# Designing a minibinder against a helix-turn-helix regulator

The binder covers a mostly helical surface where small alanines and serines lie alongside prolines and positively charged arginines. This surface belongs to the target, a helix-turn-helix transcriptional regulator from Actinomycetes, possibly just one domain of it.

Target sequence: MDRLAGTLLTSASTLFTRFKQTTGMSPAQYLKRARLGEARRRMVVLGETAARAATAVGYRSASHFSRDYREAYGRPPAEDAAGVREAFAAVG

Starting minibinder, 83 residues: MPLTIEEIAEQVVEAGKEGRWEEVAELVKHLPDSPKPVEVARKARTPEGRAKMAEAIKDAVELIEDGFSPVDALENFLNELEQ

Here is the predicted structure of the unmutated complex.
């Protein structure tokens, strides 16, 4: 692994840099955003509670989920989901 | 008139906000199917354990402010004490 990783490290470092140049974020940040996006979809579309959505996307801590979610979307998860539902009701 | 799980969760958070850690430990004993009452009671007896409980209570309060149920907040509290 270390010898292959030496070659892959050069290649992986280049791929990491290209990924960040292309997407504007590291692979880890991108994965976190994808998880939070799926949790948001679960809460908004499927009606799951914030705690259930957090578990479904791999968070072991509701507190960490809530903080990450606020960082990504600017609002706590339950509040965000309720706000979207209220916006739809106001249009209807 | 036994307390419901939701009532226990509300009282745990309230007692924890005031630093009443022995009351928190006593309340947790009434949870059905909980493996954690001994750990909570043990932590309540030491300064290090009480500091950890205080950190966990801050997180539980934040969750309630964020719209999580008291039961979810209690579960988060207990899980953080497993560390």
């Amino acid at each position: 692994m270390d010898r292959l990783a030496g070659t892959l490290l050069t290649s992986a470092s280049t791929l990491f840099t290209r990924f960040k140049q292309t997407t504007g974020m590291s692979p880890a940040q991108y994965l976190k955003r994808a998880r939070l996006g799926e949790a948001r979809r679960r809460m908004v579309v499927l009606g799951e509670t914030a705690a259930r959505a957090a578990t479904a996307v791999g968070y072991r801590s509701a507190s960490h989920f809530s903080r990450d979610y606020r960082e990504a979307y600017g609002r706590p998860p339950a509040e965000d989901a309720a706000g979207v539902r209220e916006a739809f009701a106001a249009v209807g | 008139m036994p307390l419901t799980i939701e009532e226990i969760a509300e009282q745990v958070v309230e007692a924890g906000k005031e630093g009443r850690w022995e009351e928190v430990a006593e309340l947790v004993k009434h949870l059905p199917d909980s493996p954690k009452p001994v750990e909570v009671a043990r932590k309540a007896r030491t300064p290090e354990g009480r500091a950890k409980m205080a950190e966990a209570i801050k997180d539980a309060v934040e969750l309630i402010e964020d719209g999580f149920s008291p039961v979810d907040a209690l579960e988060n509290f207990l899980n953080e004490l497993e560390q």

All structures and outcomes here are computed rather than measured, so real binding may differ. Each design makes substitutions in the best binder so far, called the incumbent.

## Design 1: E62D, D66V, E80I

What follows from E62D and D66V in binder helix 4, with E80I in helix 5? Predicted binding is far weaker, so the starting binder stays. Its E62 forms salt bridges with target R67 and R70, while E80 grazes target S63. D66 hydrogen-bonds to target S66, pairs with R70 and rests against P76. The variant has no reliable placement. Losing D66's polar contacts may contribute, but no substitution is isolated.

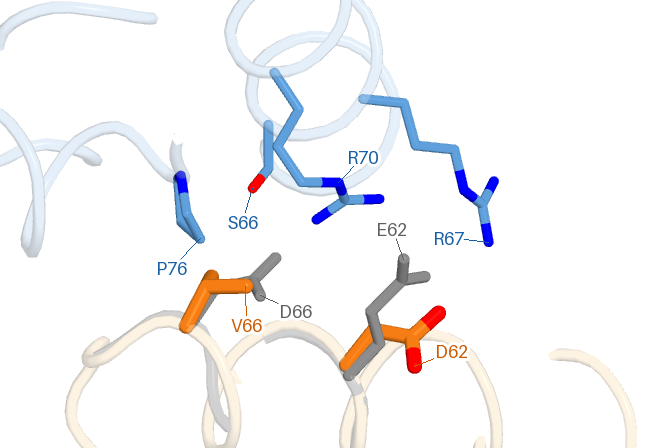
D66V and E62D overlaid on the earlier pose, with old side chains gray, new ones orange and target S66, R67, R70 and P76 blue. Each close-up shows one of several predicted models, with close polar atoms joined by dashes; a bond that most other predictions lack is treated as absent in the text.

## Design 2: L63T

Can threonine replace leucine in helix 4? L63T comes out far behind in the prediction and is dropped. L63 lies against target A62 and S63, whereas the variant cannot be placed with confidence. Threonine is probably too short and polar to cover these small residues.

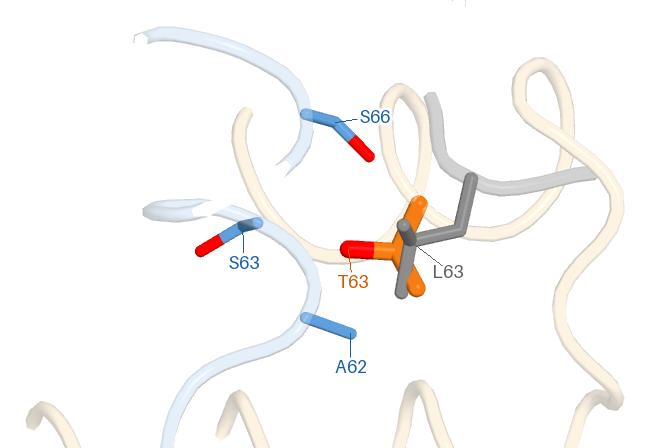
L63T beside target A62, S63 and S66.

## Design 3: N79Y

What does N79Y do in helix 5? It is expected to help, and this design becomes the incumbent. N79 has no lasting target contact, but Y79 lies against target R60 and S61, and binder N76 gains a hydrogen bond to S61. The larger ring plausibly reaches a loop that asparagine cannot, offering a flat face for packing.

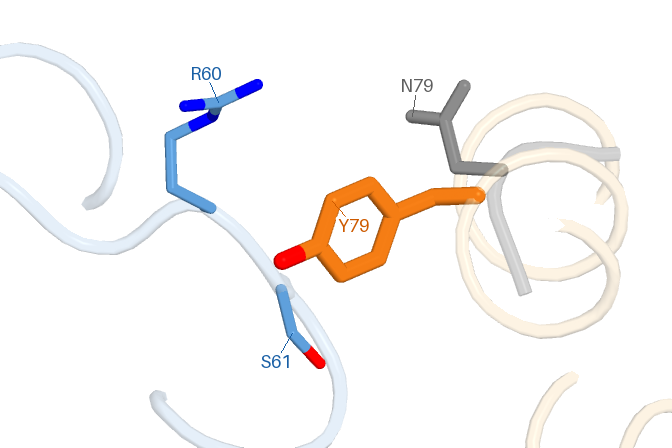
N79Y beside target R60 and S61.

## Design 4: H30Q, E62Q

How do H30Q in helix 2 and E62Q in helix 4 fare? The design is predicted to bind far more tightly, and both carry forward. Position 30 makes no steady contact in either form. Q62 gives up the salt bridges to target R67 and R70 and only brushes R70. The contacts do not explain the gain, but those bridges appear dispensable.

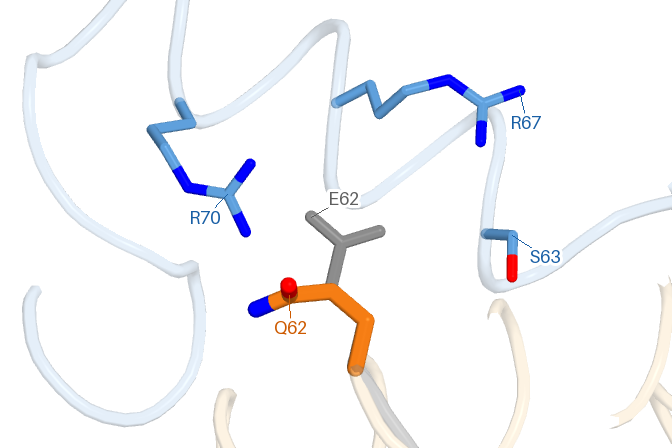
E62Q with target S63, R67 and R70.

## Design 5: K52L, D72N

What about K52L in helix 4 with D72N in helix 5? The pair is expected to hurt greatly, and the incumbent stands. Neither residue at position 52 engages the target. D72 sits against target A51, which N72 hardly reaches.

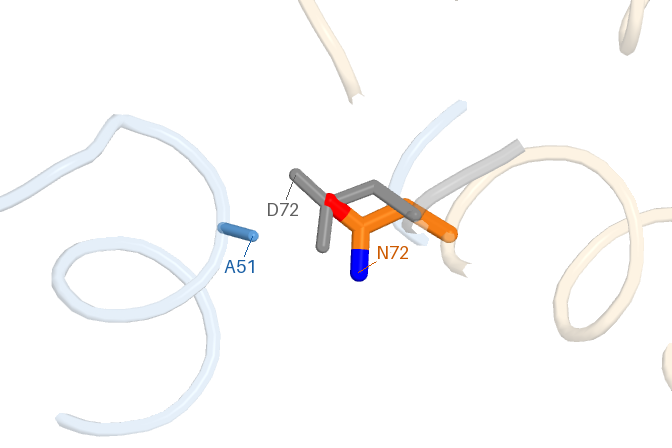
D72N next to target A51.

## Design 6: D72N

How does D72N behave alone? It too falls far behind in the prediction and is discarded. The contact with target A51 gives way to an uncertain placement, so K52L is not needed for the loss. Asparagine is close to aspartate in size, which suggests that charge matters, although packing against alanine does not explain why.

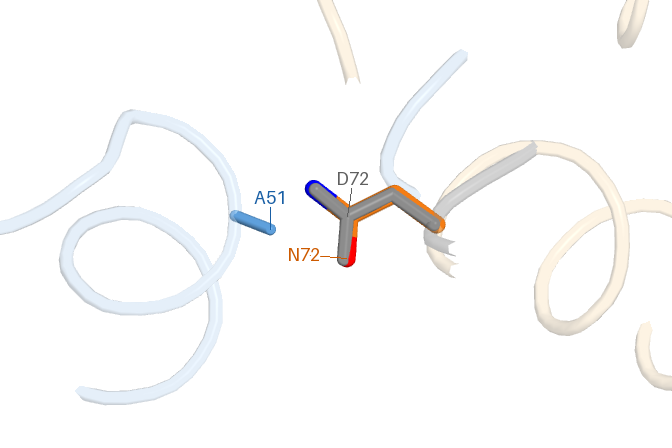
D72N overlaid on the earlier pose, near target A51.

## Design 7: G67K, Y79D

What happens with G67K in the loop after helix 4 and Y79D in helix 5? Predicted binding weakens sharply, and neither is kept. G67 skims target A78 and Y79 covers target R60 and S61, but the variant finds no dependable pose. Losing the ring or glycine's backbone freedom could be responsible.

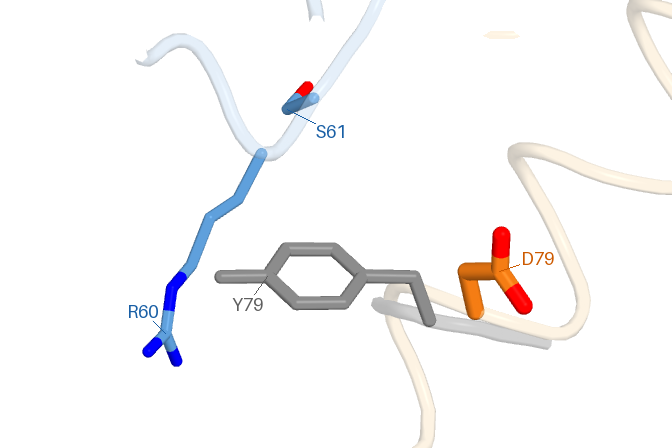
Y79D with target R60 and S61.

## Design 8: R20K

Does R20K, in a binder loop, make a difference? The prediction is essentially unchanged, so the incumbent keeps R20. Both side chains are positively charged, and neither holds a contact with the target.

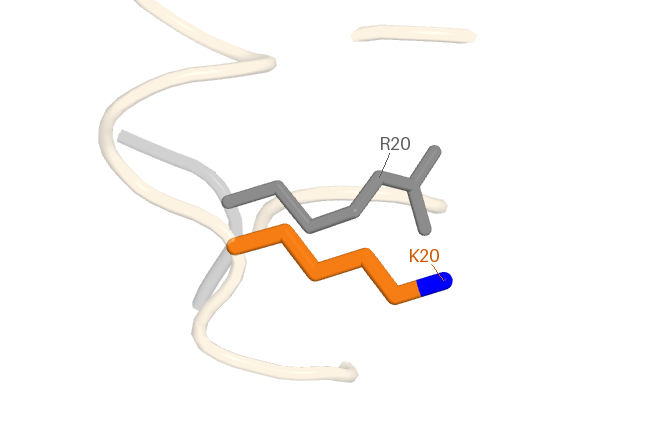
R20K, with no target residue near enough to draw.

## Design 9: L63Q, D66E, Y79Q

What do L63Q and D66E in helix 4 do alongside Y79Q in helix 5? They come out far behind in the prediction and are set aside. In the incumbent, L63 meets target A62 and S63, D66 meets S66, R70 and P76, and Y79 meets R60 and S61. The variant's placement is unresolved. The glutamines may pack less well, and glutamate may overreach despite keeping the charge.

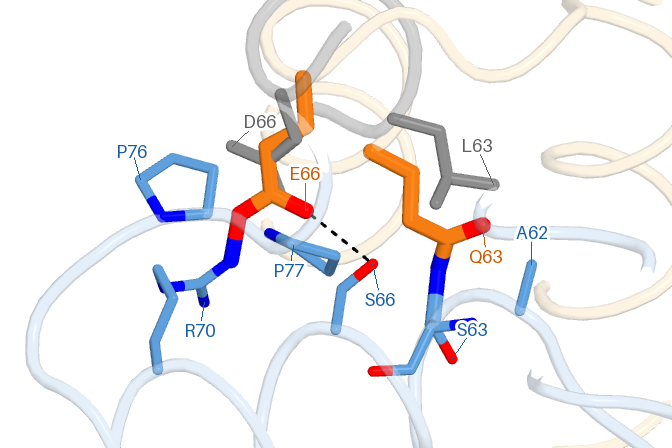
D66E and L63Q among target A62, S63, S66, R70, P76 and P77.

## Design 10: Q62G, F68L

How does the binder respond to Q62G in helix 4 and F68L in the following loop? It is predicted to bind far more weakly, so the incumbent remains. Q62 only grazes target R70, but F68 spreads across target A50, A51, A62, S66 and P77. No trustworthy pose emerges afterward. Leucine may underfill this patch, and glycine may loosen the helix.

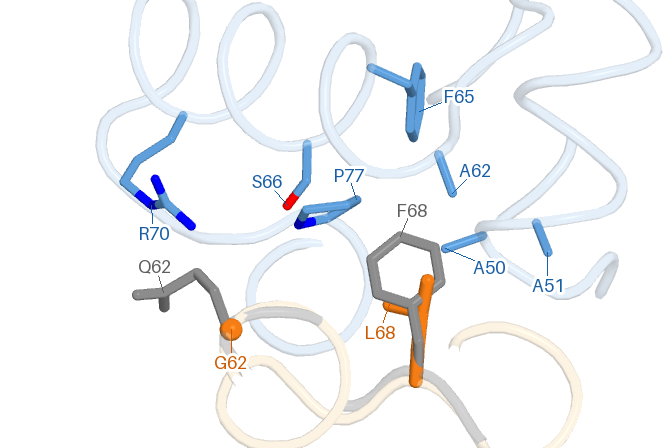
F68L and Q62G overlaid on the earlier pose, with target A50, A51, A62, F65, S66, R70 and P77.

## Design 11: N76D

Can aspartate stand in for asparagine in helix 5? N76D is expected to hurt and is not retained. Both residues hydrogen-bond to target S61 and S63 and to the backbone of A62 and S63, so the contacts leave the loss unexplained. One possibility is the cost of partly burying a charge.

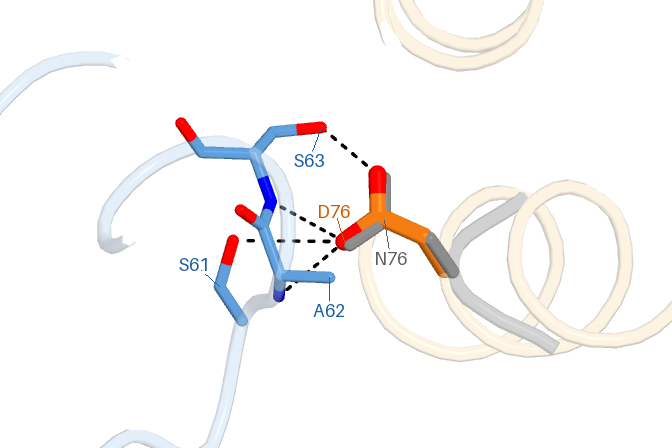
N76D beside target S61, A62 and S63.

## Design 12: D66T, F68L

What if D66T in helix 4 accompanies the loop substitution F68L? Modelled binding is much weaker, and both are dropped. D66's links to target S66, R70 and P76 and F68's broad packing give way to an uncertain pose. Threonine cannot form the salt bridge, but F68L, shared with design 10, is also a suspect.

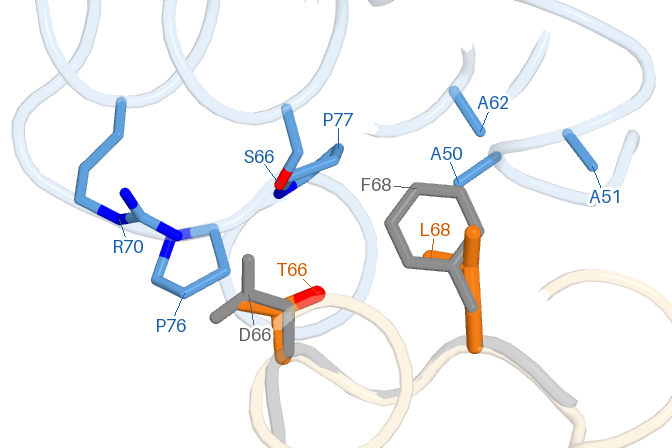
F68L and D66T overlaid on the earlier pose, with target A50, A51, A62, S66, R70, P76 and P77.

## Design 13: E80L

What is the effect of E80L in helix 5? The design lands far behind in the prediction, so E80 stays. Glutamate lightly touches target S61 and S63, while leucine has no stable contact and the binder shifts position. Such light contacts hardly explain the loss, though an exposed hydrophobic side chain might favor another orientation.

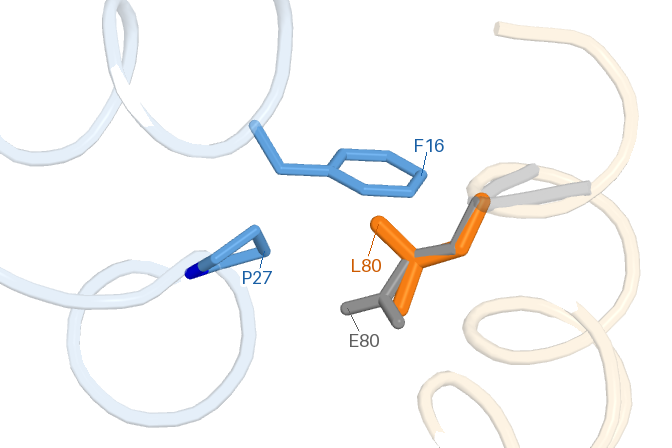
E80L with the old binder overlaid on the new pose, near target F16 and P27.

## Design 14: L63Y, D66W, F68V

How do L63Y and D66W in helix 4 combine with F68V in the loop? They are expected to hurt severely, and none is kept. The original residues cover the target from A50 and A51 across A62, S63 and S66 to R70, P76 and P77. The variant has no convincing placement. The new rings may crowd this surface, while valine may leave a gap.

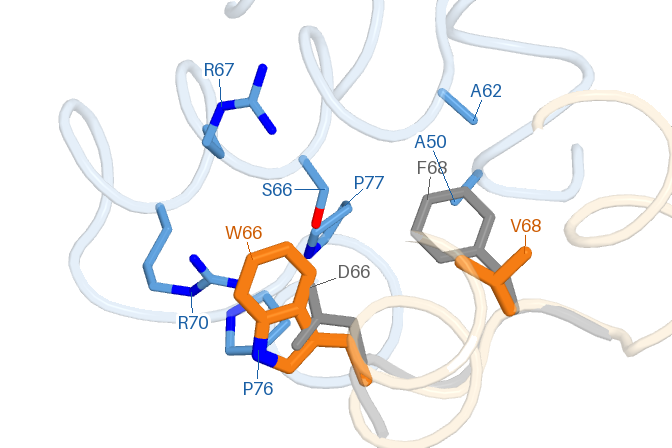
D66W and F68V overlaid on the earlier pose, with target A50, A62, S66, R67, R70, P76 and P77.

## Design 15: M1S, E10K, P37K

What comes of M1S at the binder's amino terminus, E10K in helix 1 and P37K in helix 3? The design is predicted to bind more tightly and becomes the incumbent. None of these positions steadily touches the target before or after, so contacts offer no explanation. An effect on the binder's fold or overall charge is possible.

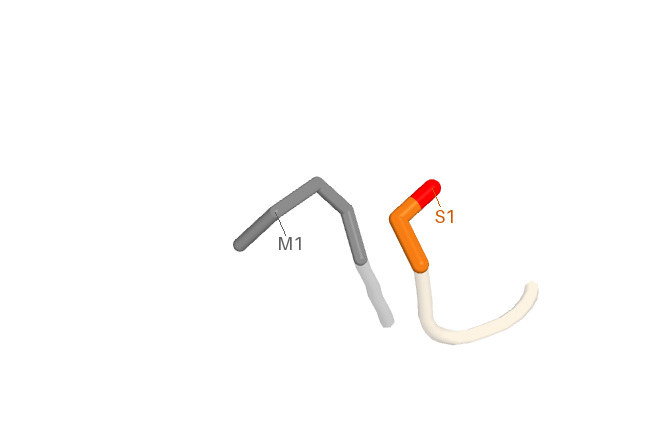
M1S, with no target residue close enough to show.

## Design 16: W21Y, Q62E, Y79E

Where do W21Y in helix 2, Q62E in helix 4 and Y79E in helix 5 lead? Predicted binding drops steeply, and the incumbent holds. Position 21 stays out of contact. E62 restores the salt bridges to target R67 and R70, and E79 trades packing against target R60 and S61 for a salt bridge to R60. As in design 4, more charge pairs do not mean a better prediction, though no single substitution can be blamed.

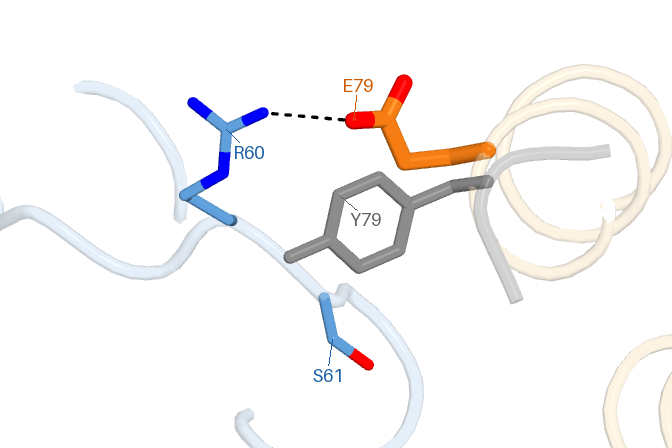
Y79E beside target R60 and S61.

## Design 17: N76M, Y79Q

What do N76M and Y79Q do together in helix 5? They come out far behind in the prediction and are rejected. N76 hydrogen-bonds to target S61 and the backbone of A62 and S63, while Y79 rests on R60 and S61. The variant cannot be reliably positioned, perhaps because methionine lacks those hydrogen-bonding groups and glutamine lacks the ring.

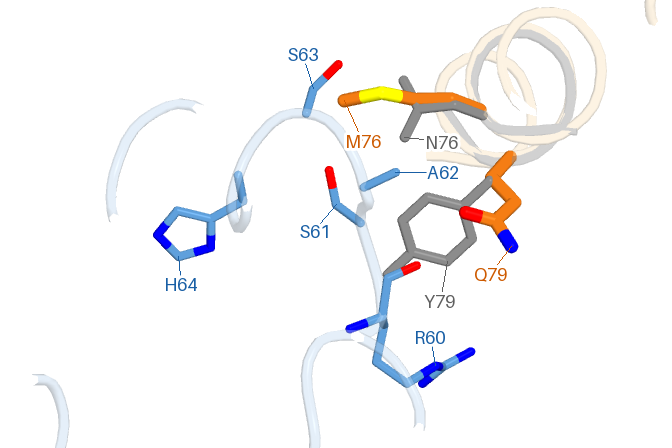
N76M and Y79Q overlaid on the earlier pose, with target R60, S61, A62, S63 and H64.

## The final design: M1S, E10K, H30Q, P37K, E62Q, N79Y

Design 15, which inherits the substitutions of designs 3 and 4, is the best overall. It comes out far ahead of the start in the prediction, with a confidently modelled interface.

Final sequence: SPLTIEEIAKQVVEAGKEGRWEEVAELVKQLPDSPKKVEVARKARTPEGRAKMAEAIKDAVQLIEDGFSPVDALENFLYELEQ

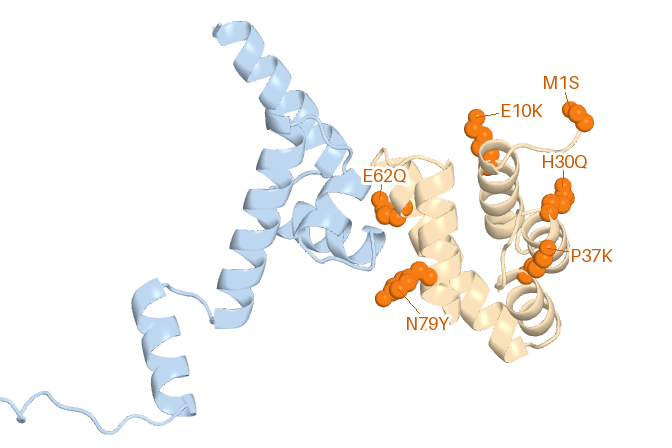
The final complex, with the target pale blue, the binder pale orange and side chains that differ from the start as orange spheres.

## What this target wants from a binder

The predictions favor an interface built on binder helices 4 and 5 and the loop between them. For packing, they favor hydrophobic L63 against target A62 and S63, aromatic F68 on the patch around A50, A51 and P77, and aromatic Y79 against R60 and S61.

Among polar residues, they favor neutral N76 for hydrogen bonds to target S61 and the nearby backbone, acidic D72 beside A51, and short, acidic D66 at S66 and R70. The case for D66 and F68 rests on combined substitutions. Binder D59 lies against target S63 and pairs with R67, but is never varied.

The predictions argue against threonine at binder position 63, neutralizing D72, charging N76 or replacing peripheral E80 with leucine. They also give no support for offering every target arginine an acidic partner: the favored design has neutral glutamine at position 62 and tyrosine at 79.